The target is a DUF5071 domain-containing protein from Chryseobacterium.

Target sequence: MNIKSLKKHFYKTLFPPRFDSKKVEELHQFISENDSITDYWEVGGLLSEFINIIKHFNEEDIQCFFKTIDSWDSYHLVMIADKLMETHVKASVNYDLGKIYFKIFLSYEKFDSYYLLDNLEMIFTMYQSKLDIETQISIASKIKFLYQHKQINKQQFESNLLFINNLNNEDGIYN

Starting minibinder: MSRGGLNRALFESHVRRYARYLREVERALAAGRFDYELHKDQLINIAFLQKHHPGAPEAQRLYARAAELAPLLEAAHRAQ

Here is the predicted structure of the unmutated complex.
């Protein structure tokens, strides 16, 4: 472990992440306590607890999550993204969870984010999120980055880029 | 967990989740009570699993059943 890594370790130990939102702190605690049981959460159990935390997010809670996203463990972010694909979560929450998925995808720095990429079209289909042009450009750039760094194959690159570009073409017909 | 292990674990988790979805659709159709939007999303999610894992026997089996249930769900929805 080099000196720079050691400094980061001690800083995180002495100054753990703080959240301005009690709901975001509750989510962080819940995921941290339950990250050893990732295979399956049933409706009425841990999934119900997850739903109860996120269904009460207001805009300030969502912005708190977005502002702090780089401080979250990447495995925990993948767990959250996976649960956003659960139809009972979608059915129980009345705001656009797809945008949270896209923020996780764009903020996830590990090169093995192809799981999140493979489900991008499904998430868009489920939530029918309206993506502004800047977000669509960012997603396209992330897909190119993953391909350039050999994290995805040519077929994954071409199919996902075609999907995003078709969205831009439909929205950009009059631009 | 290694990156390869995480992706395999997530695939296997999805296979189990989508098997549960099929059981939920079957029970709802048999009971005559169902949430159409929920169950439509459930069948669509299974179609995406097959699209992304076309060589996987688990995904093929799940999709085959979803394809049988889809017209039944549509017919039940129209009858309401």
């Amino acid at each position: 472990m080099n000196i720079k890594s050691l400094k980061k370790h001690f800083y995180k130990t002495l100054f753990p992440p703080r959240f301005d939102s009690k709901k975001v702190e509750e989510l962080h605690q819940f995921i941290s306590e339950n990250d050893s049981i990732t295979d399956y959460w049933e409706v009425g159990g841990l999934l119900s607890e997850f739903i109860n935390i996120i269904k009460h997010f207001n805009e300030e809670d969502i912005q708190c999550f977005f502002k702090t996203i780089d401080s979250w463990d990447s495995y925990h972010l993948v767990m959250i993204a996976d649960k956003l694909m659960e139809t009972h979560v979608k059915a129980s929450v009345n705001y656009d969870l797809g945008k949270i998925y896209f923020k996780i995808f764009l903020s996830y720095e590990k090169f093995d984010s192809y799981y999140l990429l493979d489900n991008l079209e499904m998430i868009f289909t489920m939530y029918q999120s309206k993506l502004d042009i800047e977000t669509q450009i960012s997603i396209a750039s992330k897909i190119k980055f993953l391909y350039q760094h050999k994290q995805i194959n040519k077929q994954q690159f071409e199919s996902n880029l075609l999907f995003i570009n078709n969205l831009n073409n439909e929205d950009g017909i009059y631009n | 967990m290694s990156r390869g292990g995480l992706n395999r674990a997530l695939f296997e988790s999805h296979v189990r989740r989508y098997a549960r979805y099929l059981r939920e659709v079957e029970r709802a159709l048999a009971a005559g009570r169902f949430d159409y939007e929920l169950h439509k999303d459930q069948l669509i999610n299974i179609a995406f699993l097959q699209k992304h894992h076309p060589g996987a026997p688990e995904a093929q089996r799940l999709y085959a059943r979803a394809a049988e249930l889809a017209p039944l769900l549509e017919a039940a929805h129209r009858a309401q």

Every structure and outcome here reflects how a prediction model sees the interface, and none comes from a lab measurement.

The first mutant combines R3K, N45M and F48L on the binder, and it ranks about level with the starting design. On helix 1, R3 only grazes the target, while K3 rests against target D112. On helix 2, N45 hydrogen-bonds to the backbone of target M85 and touches M122; methionine trades that bond for nonpolar packing among target M85, M122 and M126. L48 meets the same target residues as F48: E121, M122 and T125. Gains and losses could be cancelling, so none of these is shown to be neutral alone. The start remains the incumbent.

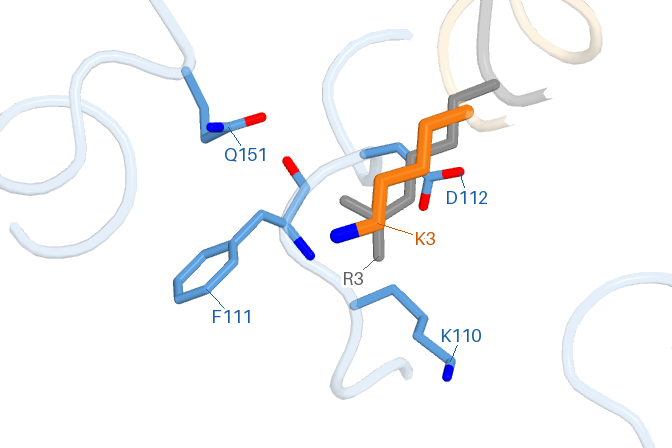
R3K near target K110, F111, D112 and Q151, with the old side chain gray, the new one orange and target residues blue. Only one of the repeated predictions is pictured each time, with dashes for its possible hydrogen bonds; the text follows the consensus of the predictions, so the two can differ.

Y21R, on helix 1, ranks far worse. The binder's tyrosine lies against target E86 and T87 and hydrogen-bonds to both, including the T87 backbone. Arginine might look like a partner for E86, but the model cannot place this mutant with confidence. A flexible cation is probably a poor substitute for a flat ring that holds a hydroxyl in position.

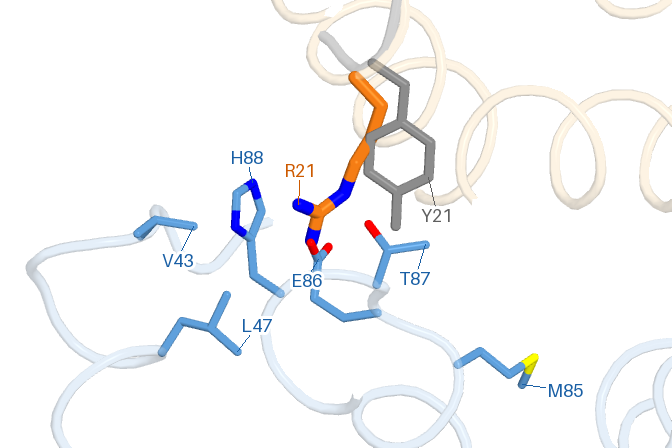
Y21R laid onto the earlier design's pose, near target M85, E86, T87 and H88.

With Y21L, computed binding goes down sharply. Leucine is hydrophobic but has neither the ring nor the hydroxyl that Y21 presents to target E86 and T87. No reliable pose emerges, so it is only an inference that greasy bulk is insufficient here.

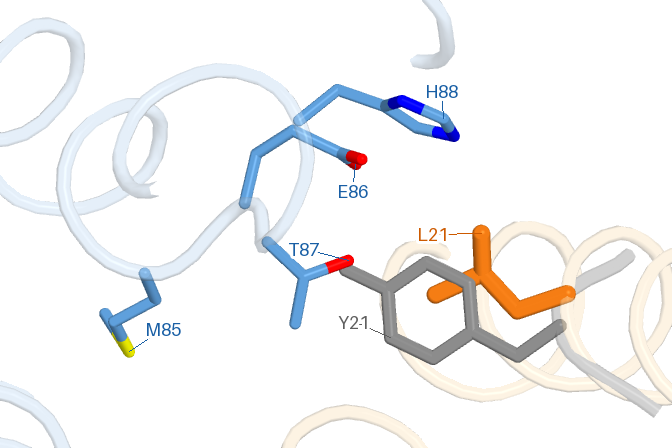
Y21L overlaid on the earlier pose, beside target M85, E86, T87 and H88.

Y21T is computed to be strongly unfavorable, and its placement is uncertain too. Threonine does carry a hydroxyl, but so close to the backbone that it presumably cannot reach target E86 and T87 as tyrosine does.

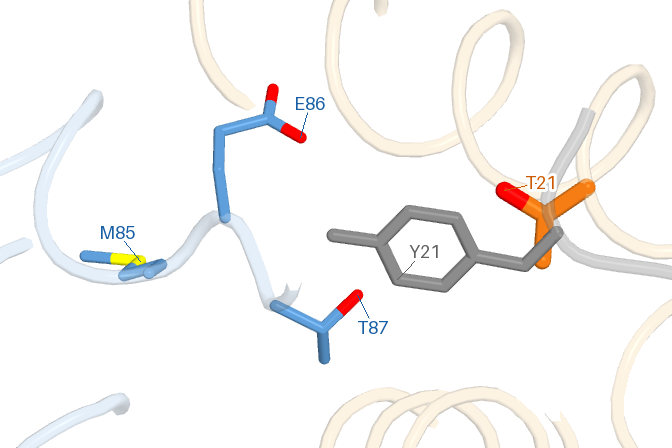
Y21T with target M85, E86 and T87.

Next come L10R, R20Q and K51E together, which rank far below the incumbent. In the starting binder, L10 packs against target Y115, R20 forms a salt bridge with target E86, and K51 forms another with target E121. The mutant yields no trustworthy pose. Each mutation could hurt: one puts charge into a hydrophobic contact, one removes a charge partner, and one points an acid at an acid. Their shares cannot be separated.

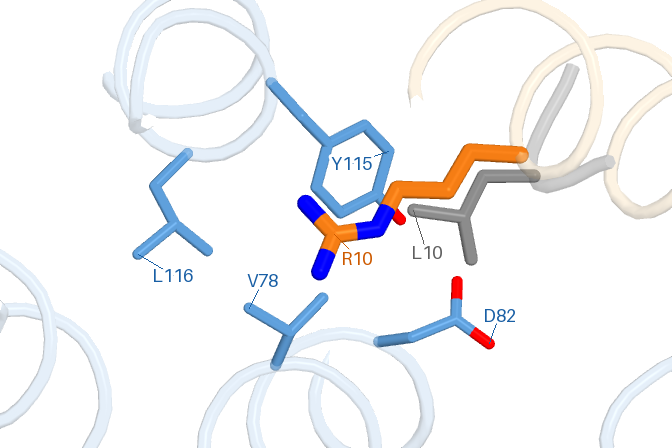
L10R set onto the earlier pose, with target V78, D82, Y115 and L116.

P71A leaves computed binding essentially unchanged. This position is on binder helix 3, and neither proline nor alanine makes a lasting contact with the target. A few contacts shift elsewhere, including loss of the hydrogen bond from binder N45 to the target M85 backbone, with no evident net effect. The mutation is not kept.

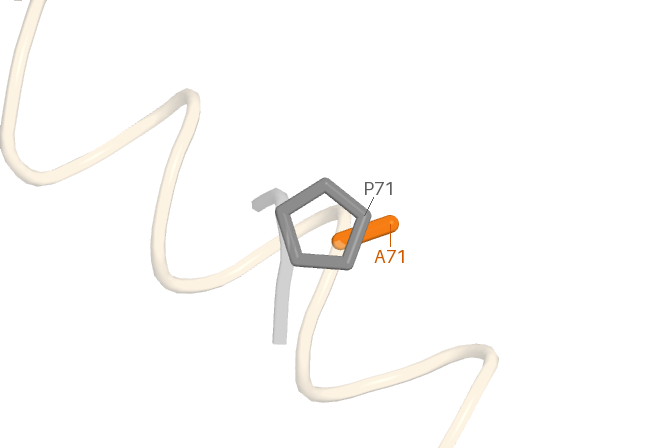
P71A, with no target residue near enough to draw.

Y21F ranks worse than the incumbent. The ring still sits against target T87, but the tyrosine's hydrogen bonds and its packing against target E86 disappear. Binder L6 and L38 also lose their packing against target Y75 and T87, respectively. The penalty is milder than with arginine, leucine or threonine, which suggests that the aromatic ring does part of the work and the hydroxyl adds to it.

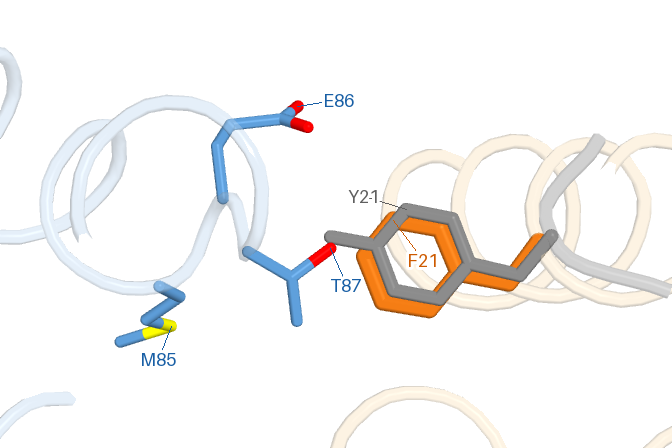
Y21F next to target M85, E86 and T87.

H52R, on helix 2, is computed to be favorable. Histidine touches target D118 and hydrogen-bonds to its backbone. Arginine lies along both D118 and N119 and hydrogen-bonds to N119. Its longer reach and positive charge plausibly suit this acidic patch, although no salt bridge appears. The gain comes despite the loss of hydrogen bonds from binder N7 to target Y114 and from binder N45 to the target M85 backbone. This mutant becomes the incumbent.

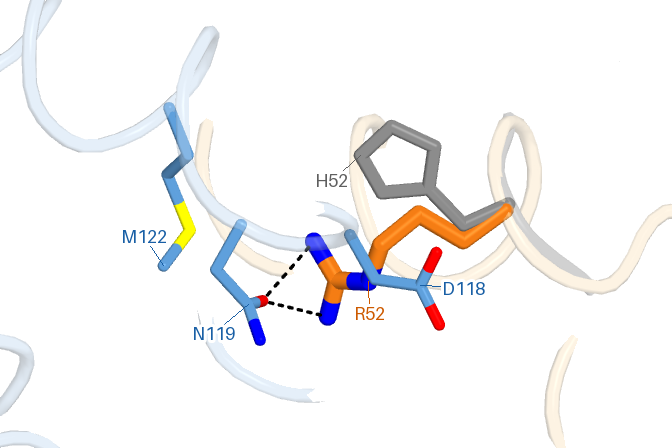
H52R with target D118, N119 and M122.

On that background, R3V makes no real difference to the ranking. In the incumbent, binder R3 leans on target Y114 and hydrogen-bonds to the side chain and backbone of Q151; valine touches target F111 instead. Those bonds near the binder's N-terminus may be worth little, or the new hydrophobic contact may offset their loss. R3 stays.

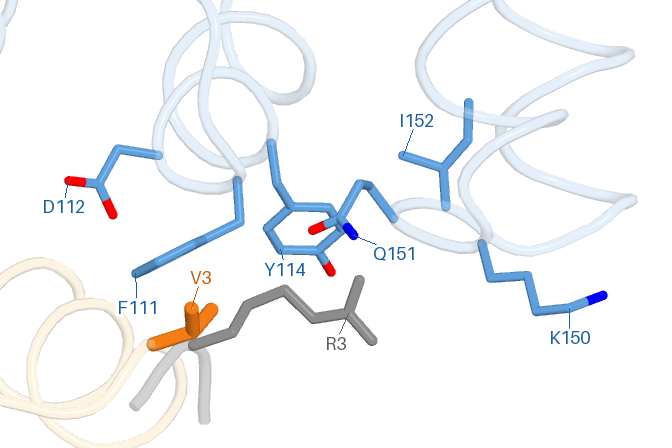
R3V among target F111, D112, Y114 and Q151.

Computed binding goes down with R52E. Glutamate still contacts target D118, but it brings a negative charge close to that aspartate and gives up the packing and hydrogen bond with target N119. Taken with histidine and arginine, this points to a preference for a hydrogen-bond donor, ideally a cationic one, at binder position 52.

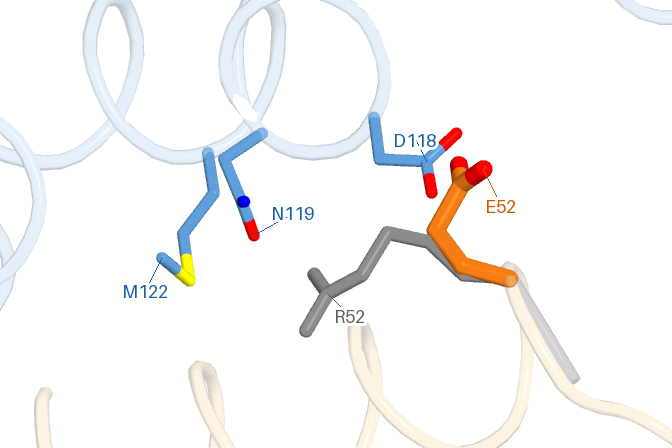
R52E beside target D118, N119 and M122.

F48L, now tried alone, ranks far worse. Leucine reaches the same target residues as phenylalanine, E121, M122 and T125, so the list of partners does not explain the drop. A broad ring may cover that surface better and steady the rest of the binder: H14, R20 and D41 lose their packing against target Y115, E42 and T87, respectively. The first mutant carried F48L without a net cost, perhaps because its other mutations compensated or because the background differed.

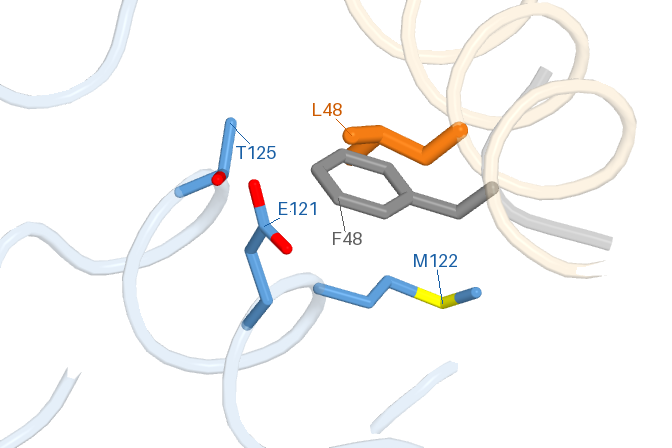
F48L against target E121, M122 and T125.

The triple mutant R3L, Y21L and F48Y is computed to be highly unfavorable, and the model settles on no dependable pose. It removes the groups through which binder R3 hydrogen-bonds to target Q151 and binder Y21 to target E86 and T87, and it adds a hydroxyl to the ring facing target M122. Y21L was very damaging alone and could account for the result, so this says little about tyrosine at position 48.

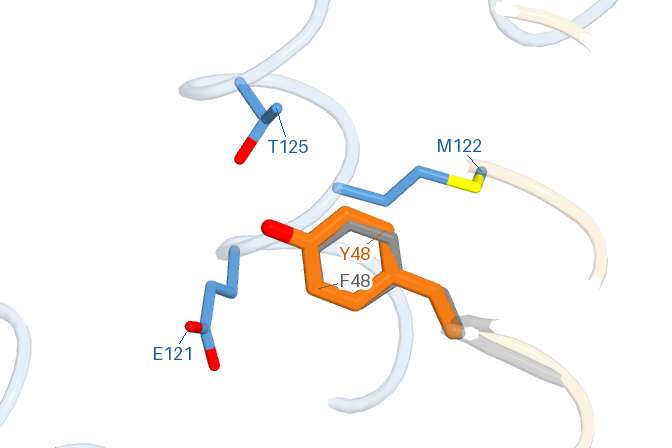
F48Y superimposed on the earlier pose, with target E121, M122 and T125.

F48M sends computed binding steeply down. Like leucine, methionine keeps contact with target E121, M122 and T125, and again binder H14 and D41 lose their packing against target Y115 and T87. Two nonaromatic hydrophobes behaving alike suggest that the ring's shape and rigidity matter here.

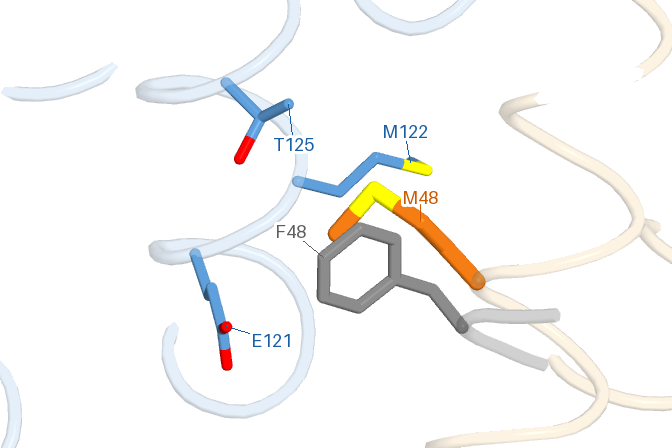
F48M facing target E121, M122 and T125.

R20D, on helix 1, ranks far behind the incumbent. There, binder R20 packs against target E42 and forms salt bridges with both E42 and E86. The mutant cannot be placed reliably, but a short acid facing two glutamates would be expected to turn attraction into repulsion.

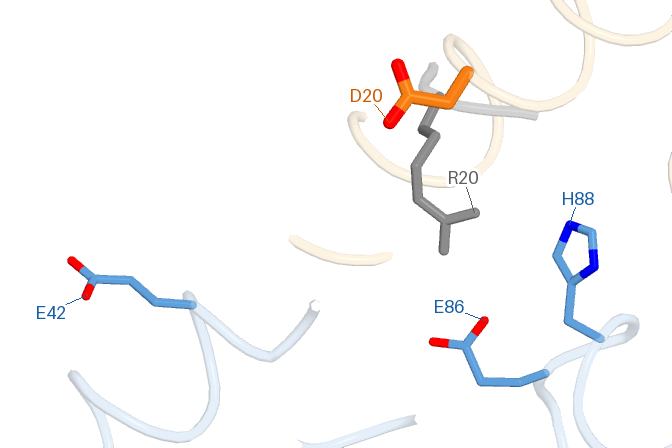
R20D near target E42, E86 and H88.

With N45A, computed binding goes up. In the incumbent, this helix 2 asparagine touches target M122 but no longer bonds to the M85 backbone. Alanine only brushes M122, and binder Y21 loses its packing against target E86, so the contacts offer no clear explanation. One possibility is that removing a polar amide with no partner helps beside the target's methionines. N45A joins H52R in the incumbent.

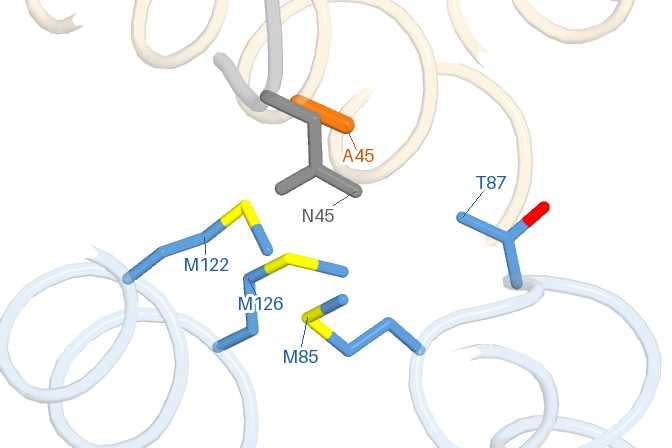
N45A with target M85, T87, M122 and M126.

Adding A45Q, L49F and A67E gives a mutant that ranks better and takes over as incumbent. Where alanine hardly reached target M122, glutamine packs against M122 and M126 and hydrogen-bonds to the M85 backbone. Being one methylene longer than asparagine, it may satisfy its amide more easily while offering more surface to the methionines. Binder F49 on helix 2 and E67 on helix 3 make no consistent target contact, just like the residues they replace. Elsewhere, binder N7 gains packing against target Y115 and binder R16 bonds to the target T38 backbone, while binder D41 loses packing against target K90. Q45 is the most visible change, but the mutations came together and none can take the credit alone.

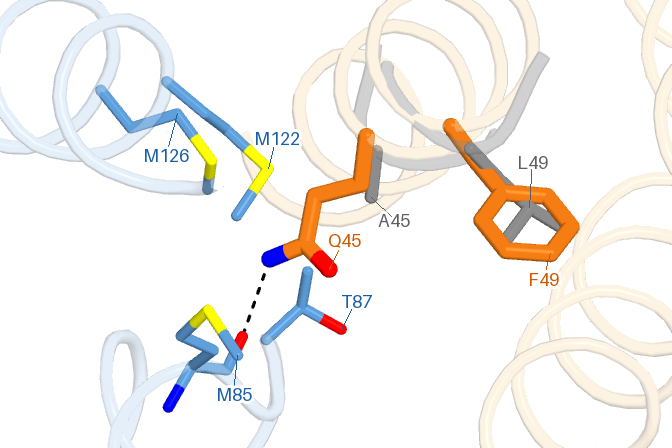
A45Q and L49F, with target M85, T87, M122 and M126.

That mutant is the best design overall. It carries N45Q, L49F, H52R and A67E relative to the start, ranks far better than the start, and has a confidently predicted interface.

Final sequence: MSRGGLNRALFESHVRRYARYLREVERALAAGRFDYELHKDQLIQIAFFQKRHPGAPEAQRLYARAEELAPLLEAAHRAQ

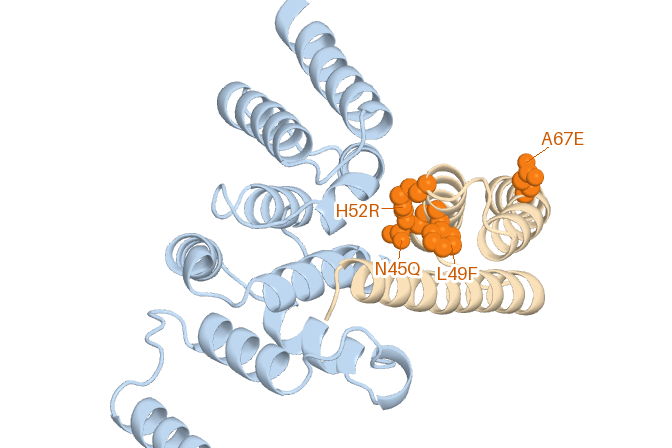
The whole final complex, with the target pale blue, the binder pale orange and side chains that differ from the start as orange spheres.

For this target, the predictions favor an interface built on binder helices 1 and 2, with two aromatic anchors. Position 21 does best as tyrosine, with its ring against target T87 and hydrogen bonds to E86 and the T87 backbone. Position 48 does best as phenylalanine, spread over target E121, M122 and T125.

Around those anchors, they favor positive side chains facing the target's acids: binder R20 by target E42 and E86, and binder R52 by target D118 and N119. The final model also pairs binder R17 with target D82 and E86, pairs binder K51 with target E121, and packs binder L6 and L10 against target I37 and Y115, though none of these positions was tested alone. At binder position 45, facing the target's methionines, alanine ranks above asparagine, and the best design has a glutamine that both packs and reaches the M85 backbone.

The predictions argue against acids at binder positions 20 and 52, against losing the ring or hydroxyl of Y21, and against replacing F48 with leucine or methionine on its own. Positions 3 and 71 appear tolerant, with no computed gain from the substitutions tried.